Client: A glutamate sits among the helices of this site on the phage gp6-like head-tail connector protein. How does my nanobody meet it?

The target sequence is: MATTADQVLSDIKSYLHITWQDENTDKNLTGFINRGMARLQKTAGASLDFTVEDLPRELLFDYVRYANSQALEMFEKNFESELVSLHIEYQANSVDNSGGETTP

The starting nanobody is: EVQLVESGGGVVQPGGSLRLSCAASGFTISDYVMYWYRQAAGIERELIAAIVTDGTTFYVDSVKGRFTISRDNSENTMYLQMNSLRAEDTGLYYCARNRGPTADFFASRDLIWGQGTLVTVSS

Backbone model:
Amino acid sequence: MATTADQVLSDIKSYLHITWQDENTDKNLTGFINRGMARLQKTAGASLDFTVEDLPRELLFDYVRYANSQALEMFEKNFESELVSLHIEYQANSVDNSGGETTP
Amino acid sequence: EVQLVESGGGVVQPGGSLRLSCAASGFTISDYVMYWYRQAAGIERELIAAIVTDGTTFYVDSVKGRFTISRDNSENTMYLQMNSLRAEDTGLYYCARNRGPTADFFASRDLIWGQGTLVTVSS
């Protein structure tokens, strides 16, 4: 099952110290979350579960933090090592997934 | 203009060592994430090691502890020191460059490839 933004939104708001309810804030963060999930799954070459306390979730939370701080251009530079680690982990899994991968 | 040329492959006995080189031209090697891939007969290329722009290195589990990626920025060359070689290490070894400093890291068409150097580990 693919992770949806609403499954992580509350935890991301806590990570960013956002304690208020505001529809525009939720809308903006949802956009960042959706973009981040798409970007990270492209890096991995596979679907990722962002609800598990593991590297994909850590990277998503920091992607959104950088996007929310208007510093997104630095995310890939600052997380080169973690992005390589993500790719390596899922390369091993994707050897068995070649028949199930959807390509455009 | 951008070129990667691998060398140093050969035939070696199990337990032996080889050092591969990847000479880069047309760009500064330390500005890009650089990779070693290998391809055994009948399977797709797989990433085995990477060195990121700050020099941090990464390895897949099957080579960790046996292979060392490094670079010499003055020679614009990346290396792969391969120790304790095994038969399953046999294959074509490619160096590759990320297409851009912040671009898509790992799709085959988003990398720039060398022509490969053959490593054969046989008893």

Consultant: That is target Glu80, and binder Val33, Val52 and Thr53 gather around it. Numbering runs sequentially along each chain, without an antibody scheme. All structures and binding effects here are model predictions, so experiments could show something different.

Client: The first round changes the nanobody by A50F/F106Q. What happens?

Consultant: Ala50 in CDR2 grazes target Val84, while Phe106 in CDR3 rests against target Thr43, Val84 and His87. Computed binding goes down sharply, and no reliable pose emerges. Crowding at position 50 or a poorly suited glutamine could be responsible, but the pair leaves that open.

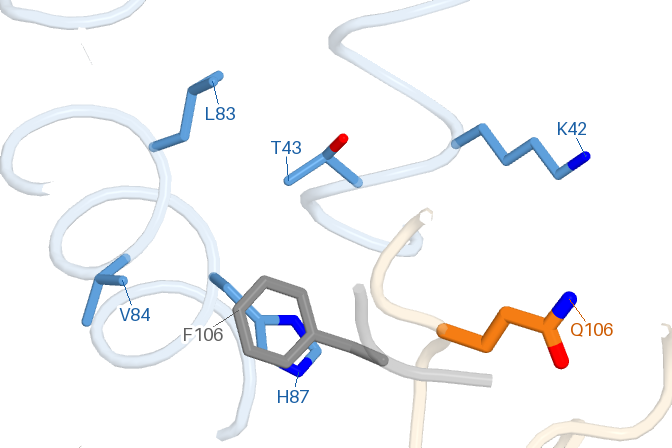
F106Q is shown near target Thr43, Val84 and His87, with the old side chain gray, the new one orange and target residues blue. In every panel, a dashed line is a polar contact in that particular model; the description keeps to bonds found in a majority of the models.

Client: What about T53V/D54T, both in CDR2?

Consultant: Thr53 hydrogen-bonds to target Lys77 and Glu80, whereas Asp54 has no lasting contact. Computed binding falls a long way, leaving the placement uncertain. Valine resembles threonine in shape but lacks its hydroxyl, so lost hydrogen bonds are a plausible cause, though D54T may contribute.

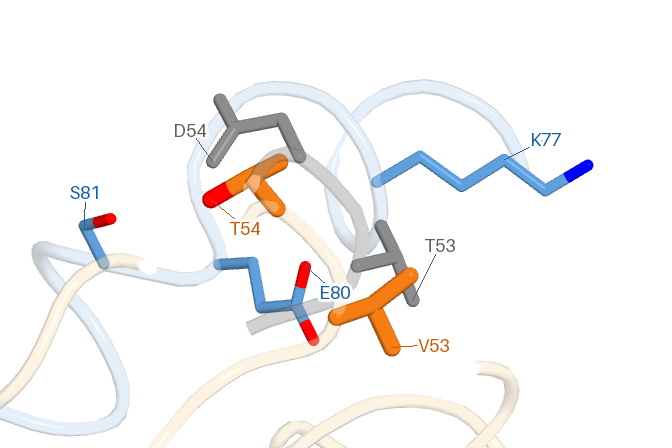
T53V/D54T is shown beside target Lys77, Glu80 and Ser81.

Client: And T53Y/F106V?

Consultant: This replaces the threonine at target Glu80 and the ring lying on target Thr43, Val84 and His87. Computed binding goes down heavily, with no convincing complex. Tyrosine may be too large for the threonine's place, although its effect cannot be separated from the valine's.

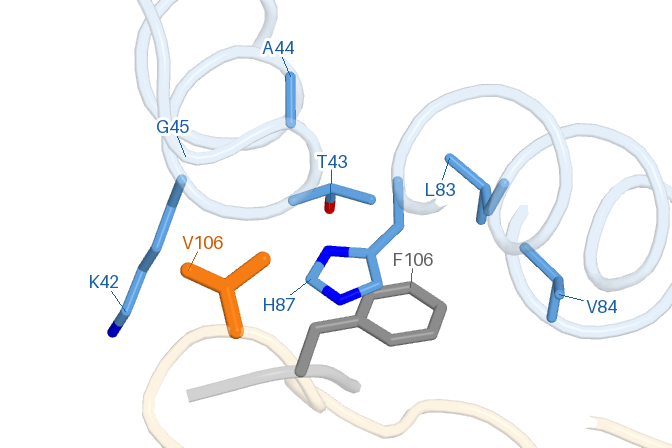
F106V appears with target Thr43, Val84 and His87.

Client: How does T53K/Y59L fare?

Consultant: Besides Thr53 and its hydrogen bonds, this alters CDR2's Tyr59, which brushes target Ile88. Computed binding goes down, and the pose is unresolved. Lysine might seem a natural partner for target Glu80, but it may be too long to reproduce threonine's close fit.

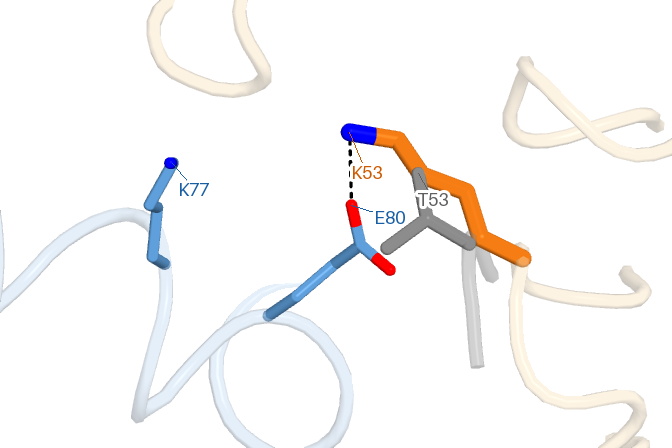
T53K is drawn next to target Lys77 and Glu80.

Client: What does F106T do alone?

Consultant: It removes the ring from target Thr43, Val84 and His87 in what is still the starting sequence. Computed binding goes up, making this the working design. Thr106 lies against target Lys42 and hydrogen-bonds to its backbone, while framework Leu47 gains contact with target His87. The hydroxyl seems to offer another way of holding the loop, so losing the ring is unlikely to explain the earlier drops by itself.

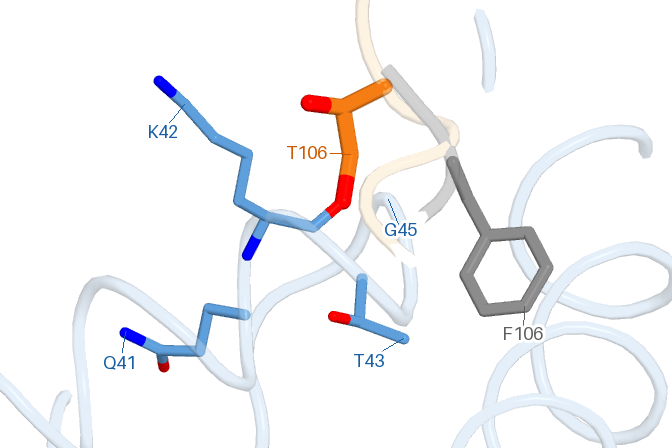
F106T is shown near target Lys42 and Thr43, with the old binder laid onto the new pose.

Client: Suppose T53R is added to that.

Consultant: Thr53 here holds target Glu80 through both side chain and backbone. Computed binding drops steeply, and no dependable pose remains. This change isolates the position and suggests that a compact hydrogen-bonding residue matters more there than an opposite charge.

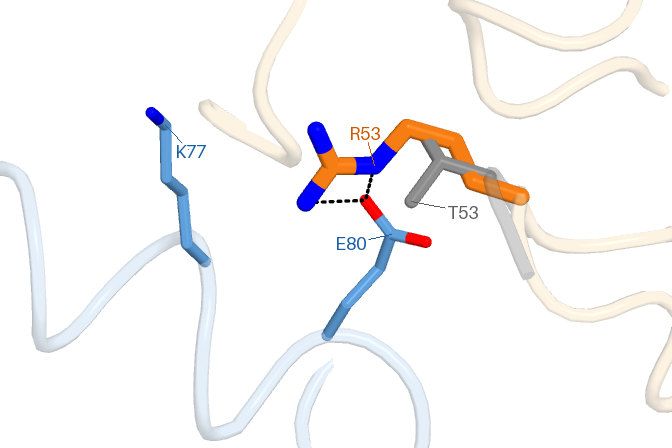
T53R appears beside target Lys77 and Glu80.

Client: What comes of F58H/D104L?

Consultant: Phe58 in CDR2 covers target Ser81, Val84 and Ile88, and Asp104 in CDR3 leans on target Lys42. Computed binding goes up substantially, and both changes join the working design. In a shifted pose, His58 hydrogen-bonds to target Ser81 while still touching Val84, Leu104 meets target Glu80 and Leu83, and Thr53 regains its bond to target Lys77. A polar ring plausibly suits the serine, and leucine the nonpolar surface, but neither earns the credit alone.

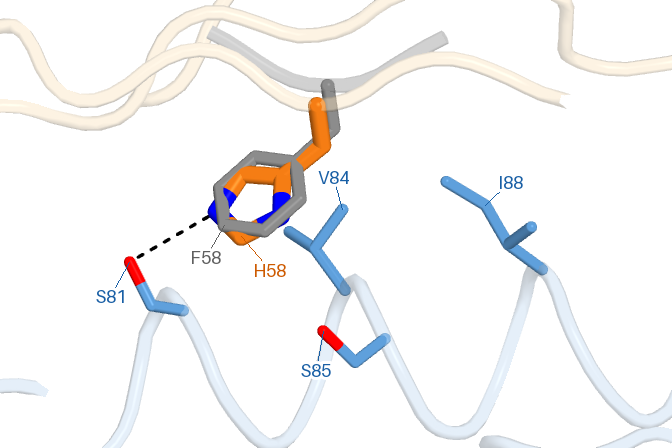
F58H is shown with target Ser81, Val84, Ser85 and Ile88.

Client: Where does V33F/L104G lead?

Consultant: Val33 in CDR1 touches target Glu80, and Leu104 touches both that glutamate and target Leu83. Computed binding goes far down, without a trustworthy pose. Phenylalanine could crowd the glutamate, while glycine removes a packing side chain and may loosen CDR3.

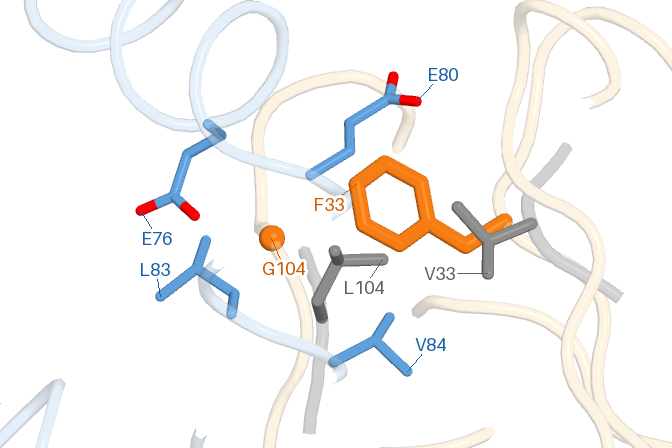
V33F/L104G is drawn among target Glu76, Glu80, Leu83 and Val84.

Client: And D54P/H58W?

Consultant: Asp54 only skims target Glu80, while His58 bonds to target Ser81 and contacts Val84. There is a large fall in computed binding. The nanobody sits differently, with Trp58 against target Ile88 and Pro54 making no stable contact. Losing the serine bond may matter, as may proline's restriction of the backbone.

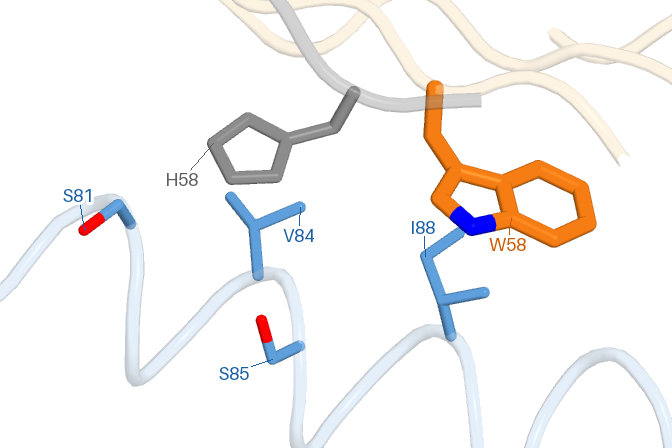
H58W appears alongside target Ser81, Val84, Ser85 and Ile88.

Client: How about V52A/T102S?

Consultant: Val52 in CDR2 presses on target Glu80, and Thr102 in CDR3 on target Glu76. Computed binding goes down markedly. Ala52 still reaches its glutamate, but Ser102 hardly reaches its own, and the pose shifts. Despite new contacts for binder Val33 and His58, Leu104 loses target Glu80 and Phe105 loses target Thr43 and Val84. Trimming these side chains seems to unseat CDR3.

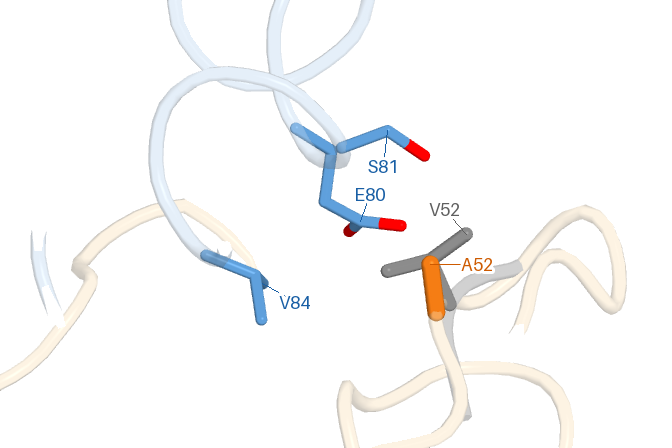
V52A is shown facing target Glu80, Ser81 and Val84.

Client: What is the effect of D54E?

Consultant: Asp54 has just that marginal contact with target Glu80. Computed binding holds about level, and the working design keeps aspartate. Glu54 only grazes target Glu80 and Ser81, so the added length probably finds little to hold. Binder Thr53 loses its bond to target Lys77, suggesting that bond is dispensable.

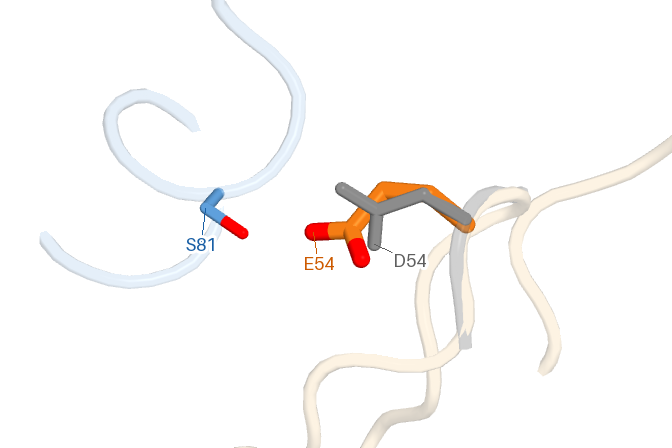
D54E is drawn near target Ser81.

Client: And Y59F/A103I?

Consultant: Tyr59 lightly touches target Ile88, and Ala103 in CDR3 lightly touches target Arg39 and Glu76. Computed binding scarcely moves, so neither change is kept. Phe59 stays peripheral, while Ile103 contacts target Leu83 and uses its backbone to bond with target Arg39, Thr43 and Glu76. Meanwhile Leu104 trades target Glu80 for Lys42, and Thr53 releases target Lys77, so gains and losses may cancel.

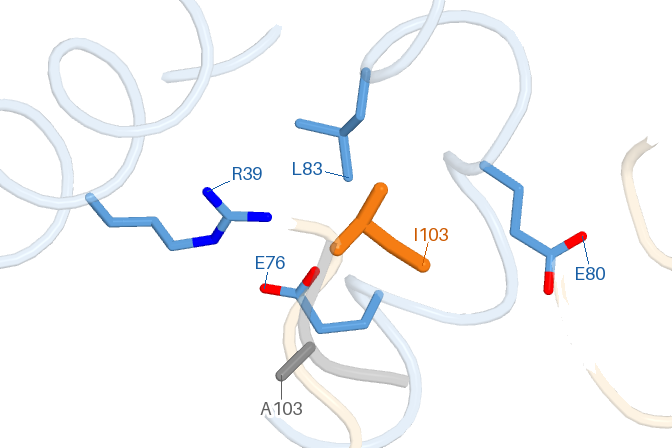
A103I appears among target Arg39, Glu76, Glu80 and Leu83.

Client: What happens with V33K/V52K?

Consultant: Both valines sit against target Glu80. Computed binding goes down severely, and the nanobody finds no well-defined position. Glutamate has a nonpolar stem as well as a charged tip, and the valines may supply a snug fit that two long, charged side chains cannot.

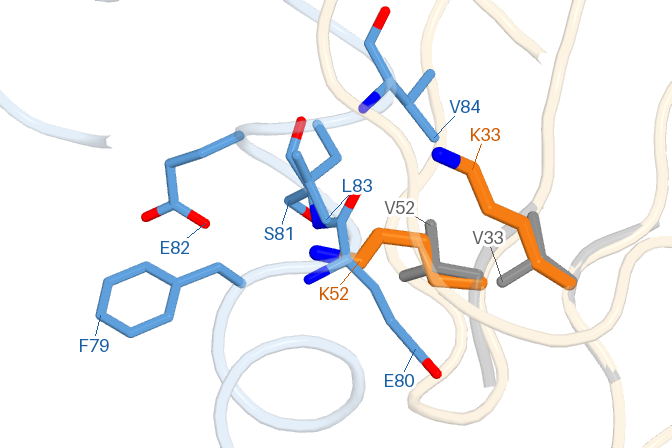
V33K/V52K is shown around target Glu80, Ser81 and Val84, with the variant laid onto the earlier design's pose.

Client: And V52L by itself?

Consultant: This lengthens one of the valines touching target Glu80 by a single carbon. Computed binding drops a great deal. Leu52 reaches target Ser81 and Val84 as well as Glu80, but the pose shifts, and Thr53 loses its bond to target Lys77 and its backbone bond to Glu80. The extra bulk probably displaces that neighbor, so touching more surface need not help.

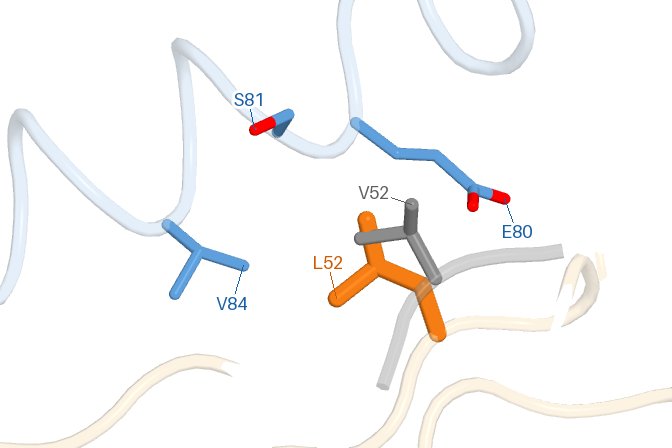
V52L is drawn against target Glu80, Ser81 and Val84.

Client: What does H58W/Y59N give?

Consultant: His58 engages target Ser81 and Val84, with Tyr59 at the edge of target Ile88. Computed binding goes down strongly, and no pose is credible enough to interpret. Both rounds containing Trp58 fare badly, which hints that it is too bulky, although each includes a second change.

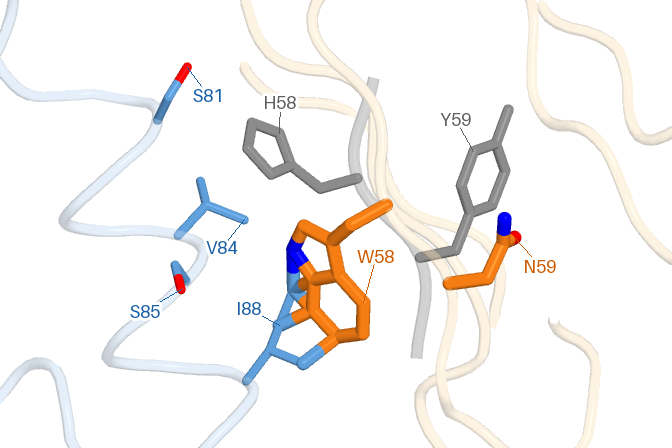
H58W/Y59N appears with target Ser81, Val84, Ser85 and Ile88.

Client: How does F105L/T106F compare?

Consultant: In CDR3, Phe105 lies on target Thr43, Val84 and His87 and shares a backbone-to-backbone hydrogen bond with that threonine. Thr106 now rests on target Arg39. Computed binding goes up, and the working design takes both changes. Leu105 contacts target Lys42, while the restored Phe106 takes over the patch that Phe105 covered. The best residue at 106 apparently depends on its neighbors, since threonine is favored in the starting loop.

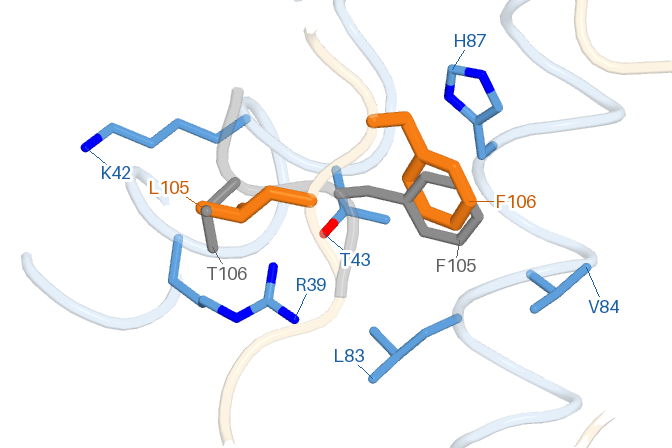
F105L/T106F is shown by target Arg39, Lys42, Thr43, Val84 and His87.

Client: What about A103G/L104P?

Consultant: Ala103 skims target Arg39 and Glu76. Leu104 touches target Glu80 and Leu83, and its backbone now bonds to target Arg39, Thr43 and Glu76. Computed binding is essentially unchanged, so the working design stands. Gly103 remains marginal, and Pro104, which lacks a backbone NH, keeps only the arginine bond. Compensation may come from its added contact with target Val84, from Phe106 reaching target Leu83, and from a salt bridge between binder Asp110 and target Lys42.

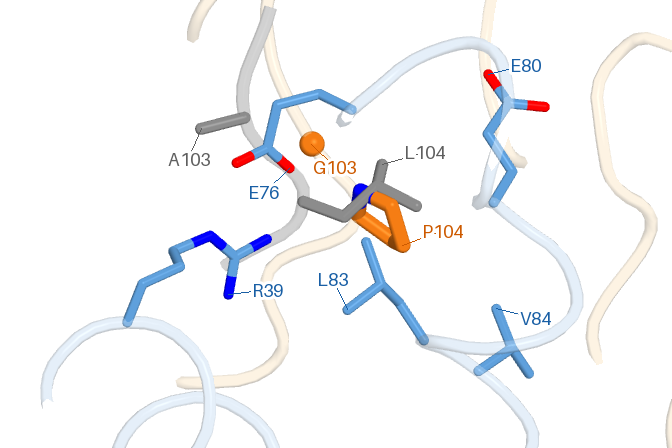
A103G/L104P is drawn with target Arg39, Glu76, Glu80, Leu83 and Val84.

Client: Which design comes out best overall?

Consultant: The one carrying F58H/D104L/F105L relative to the start, with position 106 back at phenylalanine. Its computed binding is far above the starting design's, and its interface is predicted with confidence.

Its sequence is: EVQLVESGGGVVQPGGSLRLSCAASGFTISDYVMYWYRQAAGIERELIAAIVTDGTTHYVDSVKGRFTISRDNSENTMYLQMNSLRAEDTGLYYCARNRGPTALLFASRDLIWGQGTLVTVSS

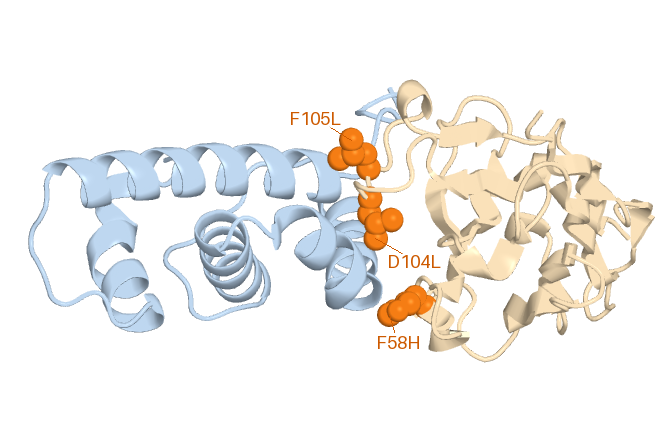
The whole final complex is shown with the target pale blue, the binder pale orange and the side chains that differ from the start as orange spheres.

Client: So what does this target want from a binder?

Consultant: The predictions favor a close fit around target Glu80, with valines at binder positions 33 and 52 and a hydrogen-bonding threonine at 53. At 58 they favor a modest polar ring, the final histidine bonding to target Ser81 and Ser85. The framework takes part too: Leu47 and Val60 cover target Ile88, and Leu47 also meets target His87 and bonds through its backbone to target Gln91.

In CDR3, the favored arrangement puts a nonpolar residue at 104 against target Glu80 and Leu83, leucine at 105 against target Lys42, and an aromatic ring on target Thr43, Val84 and His87. These preferences come largely from paired changes, so they are best treated as a set. Binder positions 54, 59 and 103 accept some substitutions without predicted gain.

The predictions argue against long, positively charged side chains around target Glu80, against resizing Val52 or replacing Thr53, and, less certainly, against tryptophan at 58.